The target was methylated-DNA--protein-cysteine methyltransferase from Halobacteriales.

Target sequence: MDAGIYALASTYLDRYVQLGVAGDRVIDVSFPKDPDEDARDDHPLFERLSAYFEGVEDDFADVAVGLTMPTNQRAVLEKVREVGYGEQVTVETLTRMTPGLDADEEADRQLARTALAENPVPLLVPDHCVRDAPSGAPPDVEQKLRSLEGL

Starting nanobody (numbered sequentially, not by an antibody scheme): QVQLQESGGGLVQAGGSLRLSCAASGNISSNSLMGWYRQAPGKEREFVAGILYDGIAYYADSVKGRFTISRDNAKNTVYLQMNSLKPEDTAVYYCAVINFSVGGDSPSKRYWGQGTQVTVSS

Here is the predicted structure of the unmutated complex.
């Protein structure tokens, strides 16, 4: 496995799902209208993503991701991955779930919102399952992912 | 934009060593990979080695144990120490940077250097 960029066209999103990869880990996910010129179309995850966009339940919890943000922001995003398919939590609940944060502290709820807004791996880190919060995905993509999961 | 300048290529006898350098200028993300690809005549460009901003390194199987990648984040420079060189290592070596996304709708982008020739004679 090398470092590279992979892209899958999604009719559901009216966009590509583009993966940035290093080794066996996904480092980023983005949703451009046109794929990178060098993007490959043969990432093994693409069979699962195609099924997910057709309505097959998948939470991608076993997919290795590489999160490089500061420790507290990373902890938030790691807890987002524990929210199951078709489930949702508030920012307050997410903050409470996150070790080292205090949900009664506005600064800690804001740290959680910042982690969600700066999520480099939306969809796989399912920030669309956090209510009243920003997403690392474009707003139209976030809305479509929520709709797909019945949220 | 990112611009890349390779150096350190040349002619070396089999068993010898070379050290490649690549200086990057422009916006290099703290969520980035710097690395090296190579292309021999008539072959596809292939991954050689890459290193993430936090120092995690990846190697192609064909170079594991012989090549070492490192990066100096203060200088935005990546190095490839190539030891025990073989004629099969002969290729143009390209520096590459991938700036991964840090959220929003700014997709990741890969940038290429101009390449530097490495020739290993038997």

All structures and outcomes below were computed predictions, not laboratory measurements.

## Mutant 1: p.Phe100His and p.Arg110Asn

In the binder's CDR3, Phe100 lay against the target's strand residues Gly20, Ile27 and Asp28, while Arg110 formed a salt bridge with target Asp38. Versus the starting design, this mutant was predicted to bind far more weakly. It could not be placed reliably on the target, so there were no new contacts to explain the drop.

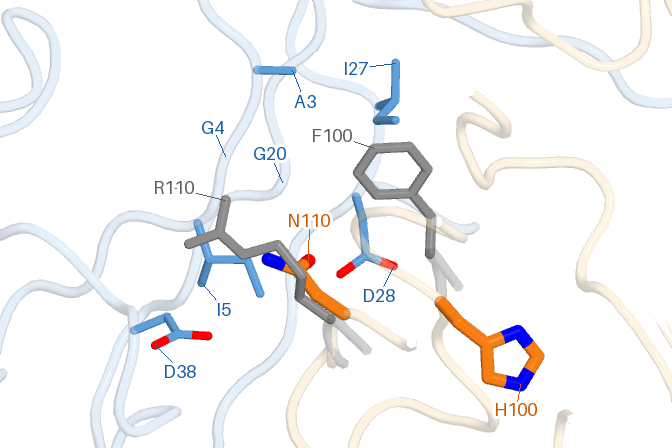
Close-up of p.Phe100His and p.Arg110Asn, with old side chains gray, new ones orange and target residues, including Gly20, Ile27, Asp28 and Asp38, blue. Each close-up shows one of several predicted models, with close polar atoms joined by dashes; only those that persist from model to model count as bonds in the text.

## Mutant 2: p.Ser30His and p.Phe100His

The same Phe100 mutation came with a change at CDR1 Ser30, which had no stable target contact. The complex was expected to form less readily. In a shifted pose, His30 reached target Thr68 and Pro70, while His100 hydrogen-bonded to Asp28 and met Pro120 but left Gly20 and Ile27. A polar ring probably suited that nonpolar patch less well, though neither mutation was tested alone.

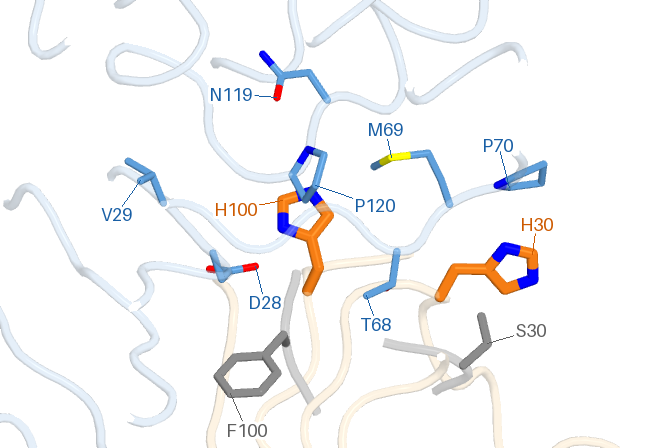
The p.Ser30His and p.Phe100His mutations with target Asp28, Thr68, Pro70 and Pro120.

## Mutant 3: p.Gly103Leu and p.Pro107Arg

In CDR3, Gly103 grazed the target around Glu118 and Gly136, and Pro107 rested on target Pro32. According to the model, these mutations sharply decreased binding. Both new side chains made only glancing contact, and binder Gly104 lost its backbone hydrogen bond with target Gly136. Replacing a flexible glycine and a rigid proline together may have distorted the loop.

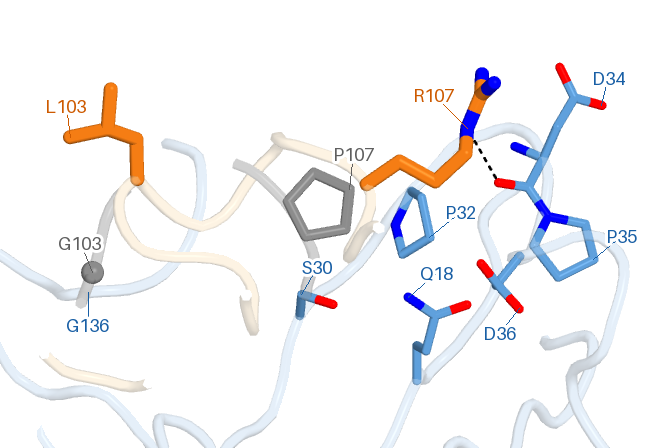
The p.Gly103Leu and p.Pro107Arg mutations with target Gln18, Pro32, Asp34 and Gly136.

## Mutant 4: p.Arg110Met

This time binder Arg110, the salt-bridge partner of target Asp38, changed alone. For predicted binding the mutation was beneficial, and it replaced the starting design as the running best. Met110 packed against Asp38, as now did the binder's framework Trp112. The charge pair was evidently dispensable, perhaps because exposed salt bridges often gain little over contact with water.

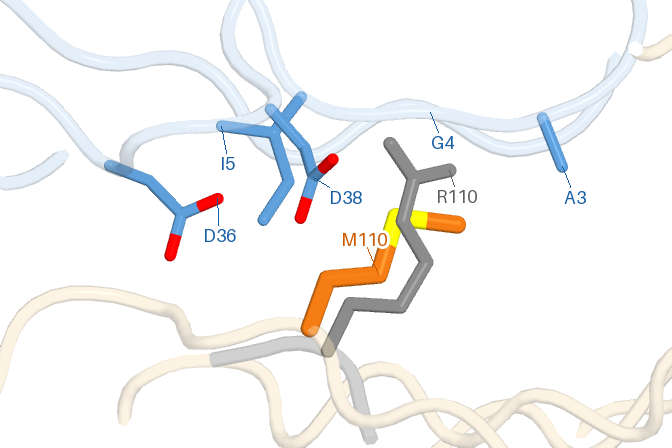
The p.Arg110Met mutation with target Ile5, Asp36 and Asp38.

## Mutant 5: p.Tyr58Glu and p.Gly103Thr

CDR2 Tyr58 sat on target Ala22 and Gly23 and hydrogen-bonded to Arg25, while binder Gly103 skimmed target Glu118 to Pro120. Benchmarked against the running best, the mutant ranked higher for predicted binding, and both mutations were kept.

Glu58 hydrogen-bonded to the Gly23 backbone, Thr103 settled against Glu118, and binder Phe100 reached Ala22. These gains apparently outweighed contacts lost at binder Pro107 and Ser108, but neither mutation could be credited alone.

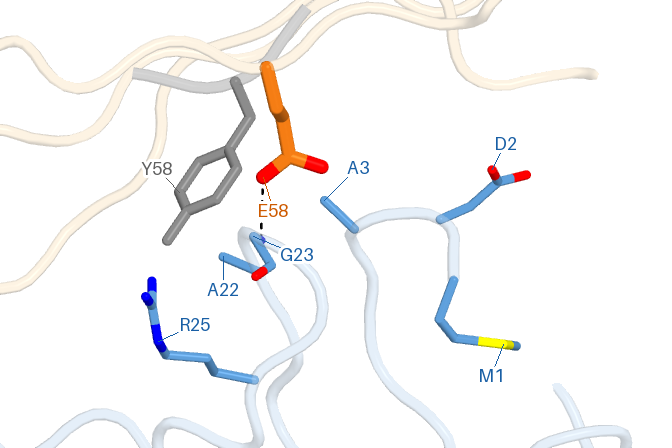
The p.Tyr58Glu mutation with target Ala22, Gly23 and Arg25.

## Mutant 6: p.Asn31Met and p.Lys109Tyr

In the running best, CDR1 Asn31 brushed target Ile27 and Thr68, and CDR3 Lys109 formed a salt bridge with target Asp36. Modelled binding worsened with these mutations. Met31 packed against Ile27, but Tyr109 only grazed target Ile5 and Asp36. Losing the charge pair may have cost more than the packing repaid, although the methionine could equally have been responsible.

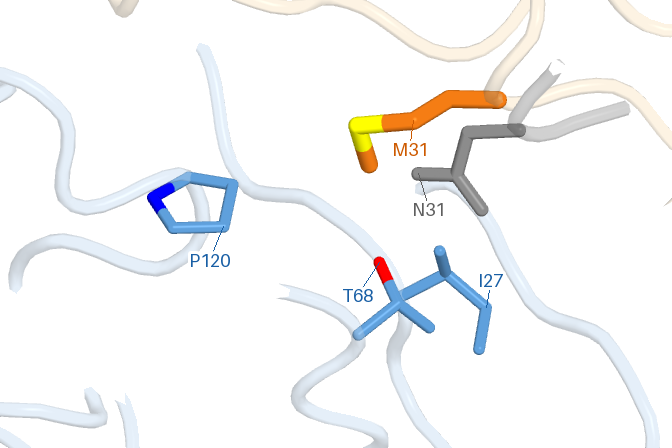
The p.Asn31Met mutation with target Ile27, Thr68 and Pro120.

## Mutant 7: p.Leu52Tyr and p.Phe100Ile

CDR2 Leu52 touched target Ala22, and binder Phe100 now covered target Gly20, Val21, Ala22, Ile27 and Asp28. Versus the running best, the mutant was predicted to bind much more weakly. No dependable pose emerged. Branched isoleucine may have fitted the strands less well than a flat ring, or tyrosine may have crowded Ala22.

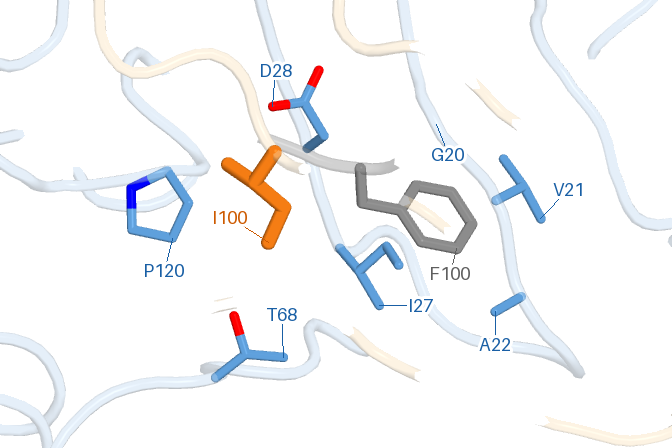
The p.Phe100Ile mutation with target Gly20, Val21, Ala22, Ile27 and Asp28.

## Mutant 8: p.Ser101Gly and p.Val102Thr

CDR3 Ser101 leaned on target Asp28 and hydrogen-bonded to it through its own backbone, while neighbouring Val102 scarcely reached target Glu118. With these mutations the complex was expected to form more readily, and this became the running best.

Gly101 kept the backbone bond, which needed no side chain, and Thr102 stayed in light contact. The gains lay further along the loop: Thr103 met target Gly136, and Gly104 bonded backbone to backbone with target Phe31 and Gly136. Together, the mutations plausibly let CDR3 settle more closely.

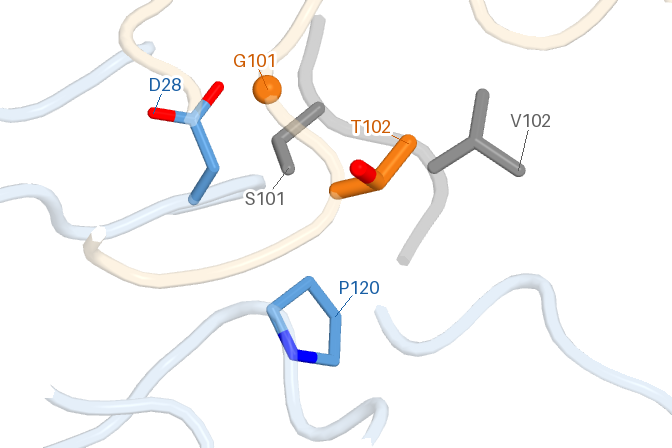
The p.Ser101Gly and p.Val102Thr mutations with target Asp28 and Pro120.

## Mutant 9: p.Lys109Thr

By now, binder Lys109 only brushed target Ile5 and Asp36. According to the model, the mutation left binding essentially unaffected, and it was not carried forward. Thr109 kept a faint contact with Ile5. With the earlier salt bridge already absent, there was probably little to lose.

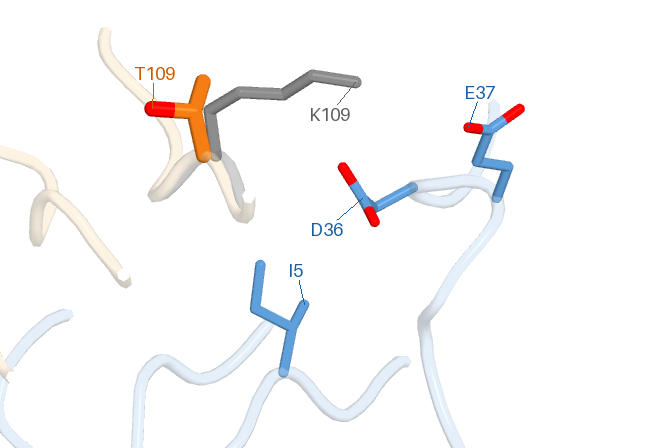
The p.Lys109Thr mutation with target Ile5, Asp36 and Glu37.

## Mutant 10: p.Ser108Asn

CDR3 Ser108 nestled against the target's strands, touching Ile5 and hydrogen-bonding to Asp28 and, through its backbone, to Gln18. For predicted binding, the mutation was strongly detrimental.

Asn108 kept those interactions and even added a hydrogen bond to Gln18, while binder Pro107 came away from target Ser30. The contacts did not explain so large a drop. Possibly the bigger amide strained a site sized for serine.

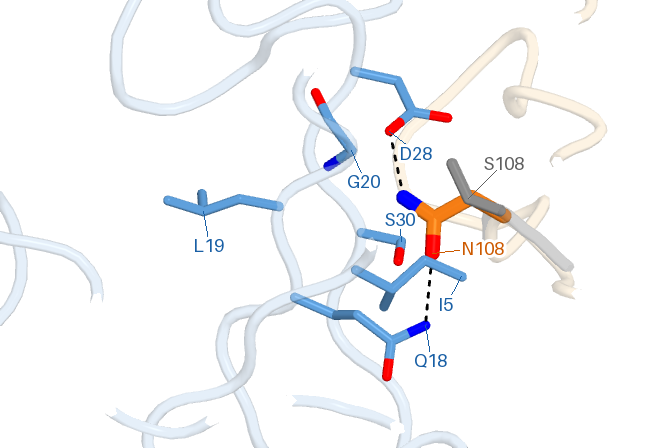
The p.Ser108Asn mutation with target Ile5, Gln18, Asp28 and Ser30.

## Mutant 11: p.Tyr53Arg and p.Lys109Thr

CDR2 Tyr53 had no lasting target contact, and binder Lys109 remained at the fringe by target Ile5 and Asp36. Benchmarked against the running best, the mutant ranked about equally for predicted binding and was not kept. Arg53 found no partner and Thr109 just grazed Ile5, suggesting that both positions were peripheral.

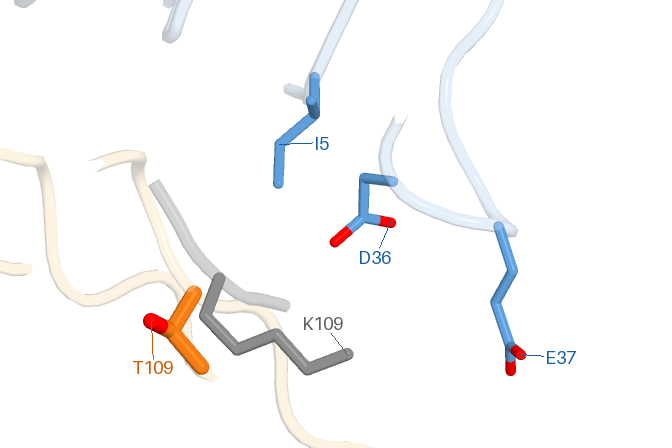
The p.Lys109Thr mutation in this pair, with target Ile5, Asp36 and Glu37.

## Mutant 12: p.Thr102Tyr and p.Ser108Glu

Binder Thr102 lightly touched target Glu118 to Pro120, while Ser108 engaged target Ile5, Gln18 and Asp28. Computed binding worsened greatly. Tyr102 remained in marginal contact. Glu108 gained hydrogen bonds to target Ser30 and the backbone of Leu19 and Gly20, but put its negative charge beside Asp28. Repulsion probably contributed, though the result with neutral asparagine suggested that size mattered too.

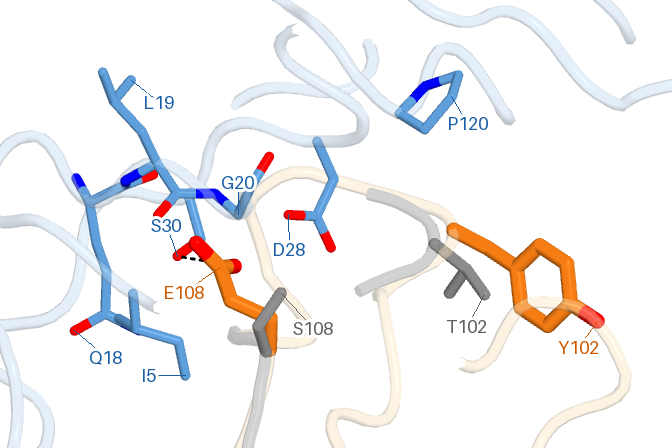
The p.Thr102Tyr and p.Ser108Glu mutations with target Gln18, Asp28, Ser30 and Pro120.

## Mutant 13: p.Gly104Leu and p.Pro107Ser

Binder Gly104 held the backbones of target Phe31 and Gly136, and Pro107 lay on target Ser30 and Pro32. Versus the running best, the mutant was predicted to bind more weakly. Leu104 exchanged those hydrogen bonds for packing against target Gly136 and Ala137, Ser107 traded its packing for a hydrogen bond to Ser30, and binder Thr103 lifted off. The close fit may have depended on backbone shapes favored by glycine and proline.

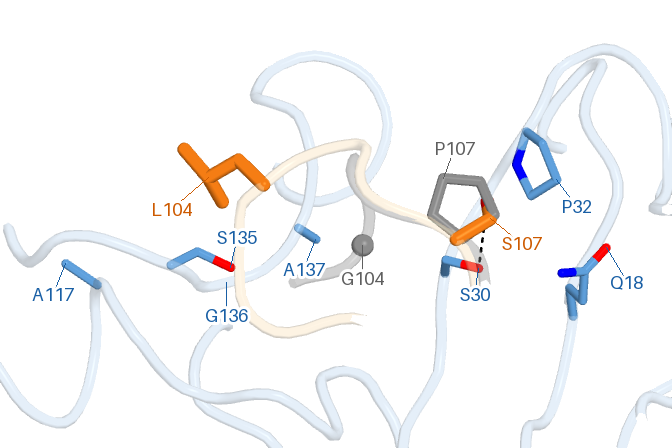
The p.Gly104Leu and p.Pro107Ser mutations, with the old binder overlaid on the new pose, near target Ser30, Pro32, Gly136 and Ala137.

## Mutant 14: p.Asp105Pro and p.Pro107Leu

In CDR3, Asp105 rested against target Pro138, and Pro107 against Ser30 and Pro32. The mutant complex was expected to form far less readily. Pro105 made no stable contact, Leu107 retained only Pro32, and binder Gly104 lost its backbone bonds. Moving the proline likely bent the loop out of register.

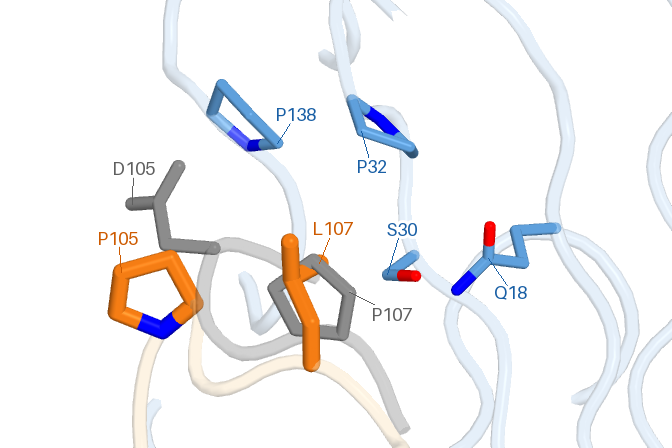
The p.Asp105Pro and p.Pro107Leu mutations with target Ser30, Pro32 and Pro138.

## Mutant 15: p.Ile98Ser and p.Gly101Gln

CDR3 Ile98 covered target Gly4 and Ile5, and the backbone of binder Gly101 bonded to target Asp28. According to the model, these mutations greatly decreased binding. The pose was too uncertain to interpret, leaving lost hydrophobic packing and reduced loop flexibility as possible causes.

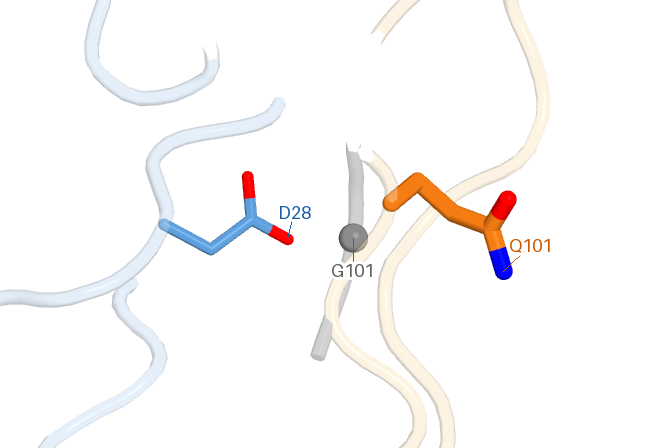
The p.Gly101Gln mutation with target Asp28.

## The final design and what the target favored

Mutant 8 was the overall best, with predicted binding far better than the start and a confidently modelled interface. It carried p.Tyr58Glu, p.Ser101Gly, p.Val102Thr, p.Gly103Thr and p.Arg110Met.

Final sequence: QVQLQESGGGLVQAGGSLRLSCAASGNISSNSLMGWYRQAPGKEREFVAGILYDGIAEYADSVKGRFTISRDNAKNTVYLQMNSLKPEDTAVYYCAVINFGTTGDSPSKMYWGQGTQVTVSS

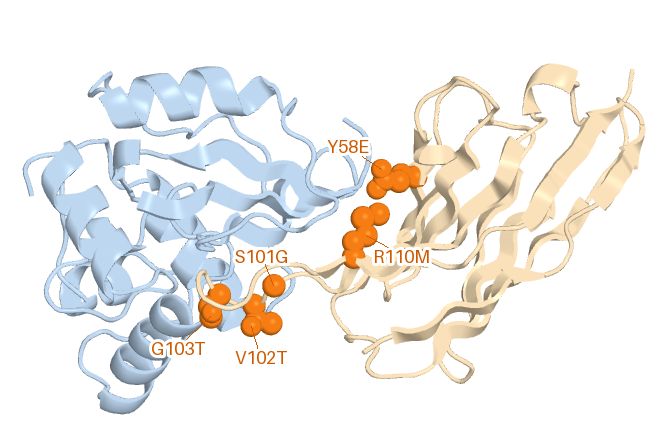
The whole final complex, with the target pale blue, the binder pale orange and side chains that differ from the start as orange spheres.

The predictions favored a CDR3 lying closely along the target's strands and adjoining loops. That meant aromatic Phe100 over target Gly20 to Ala22 and Ile27, hydrophobic Ile98 over Gly4 and Ile5, and small, polar Ser108 beside Gln18 and Asp28. They also favored binder glycines at 101 and 104 for backbone hydrogen bonding, a modest threonine at 103, proline at 107 and methionine over arginine at 110. Of these preferences, only those at 108 and 110 rested on single mutations.

Outside CDR3, binder Glu58 held the target's Gly23 backbone, and the untested framework residues Tyr37, Phe47 and Trp112 engaged the target's N-terminus and Asp38. Binder positions 53 and 109 tolerated arginine and threonine, respectively.

The predictions argued against replacing Phe100, enlarging Ser108, placing an acid beside target Asp28, or disturbing the loop's Gly101, Gly104 and Pro107, even when a new side chain offered extra hydrogen bonds.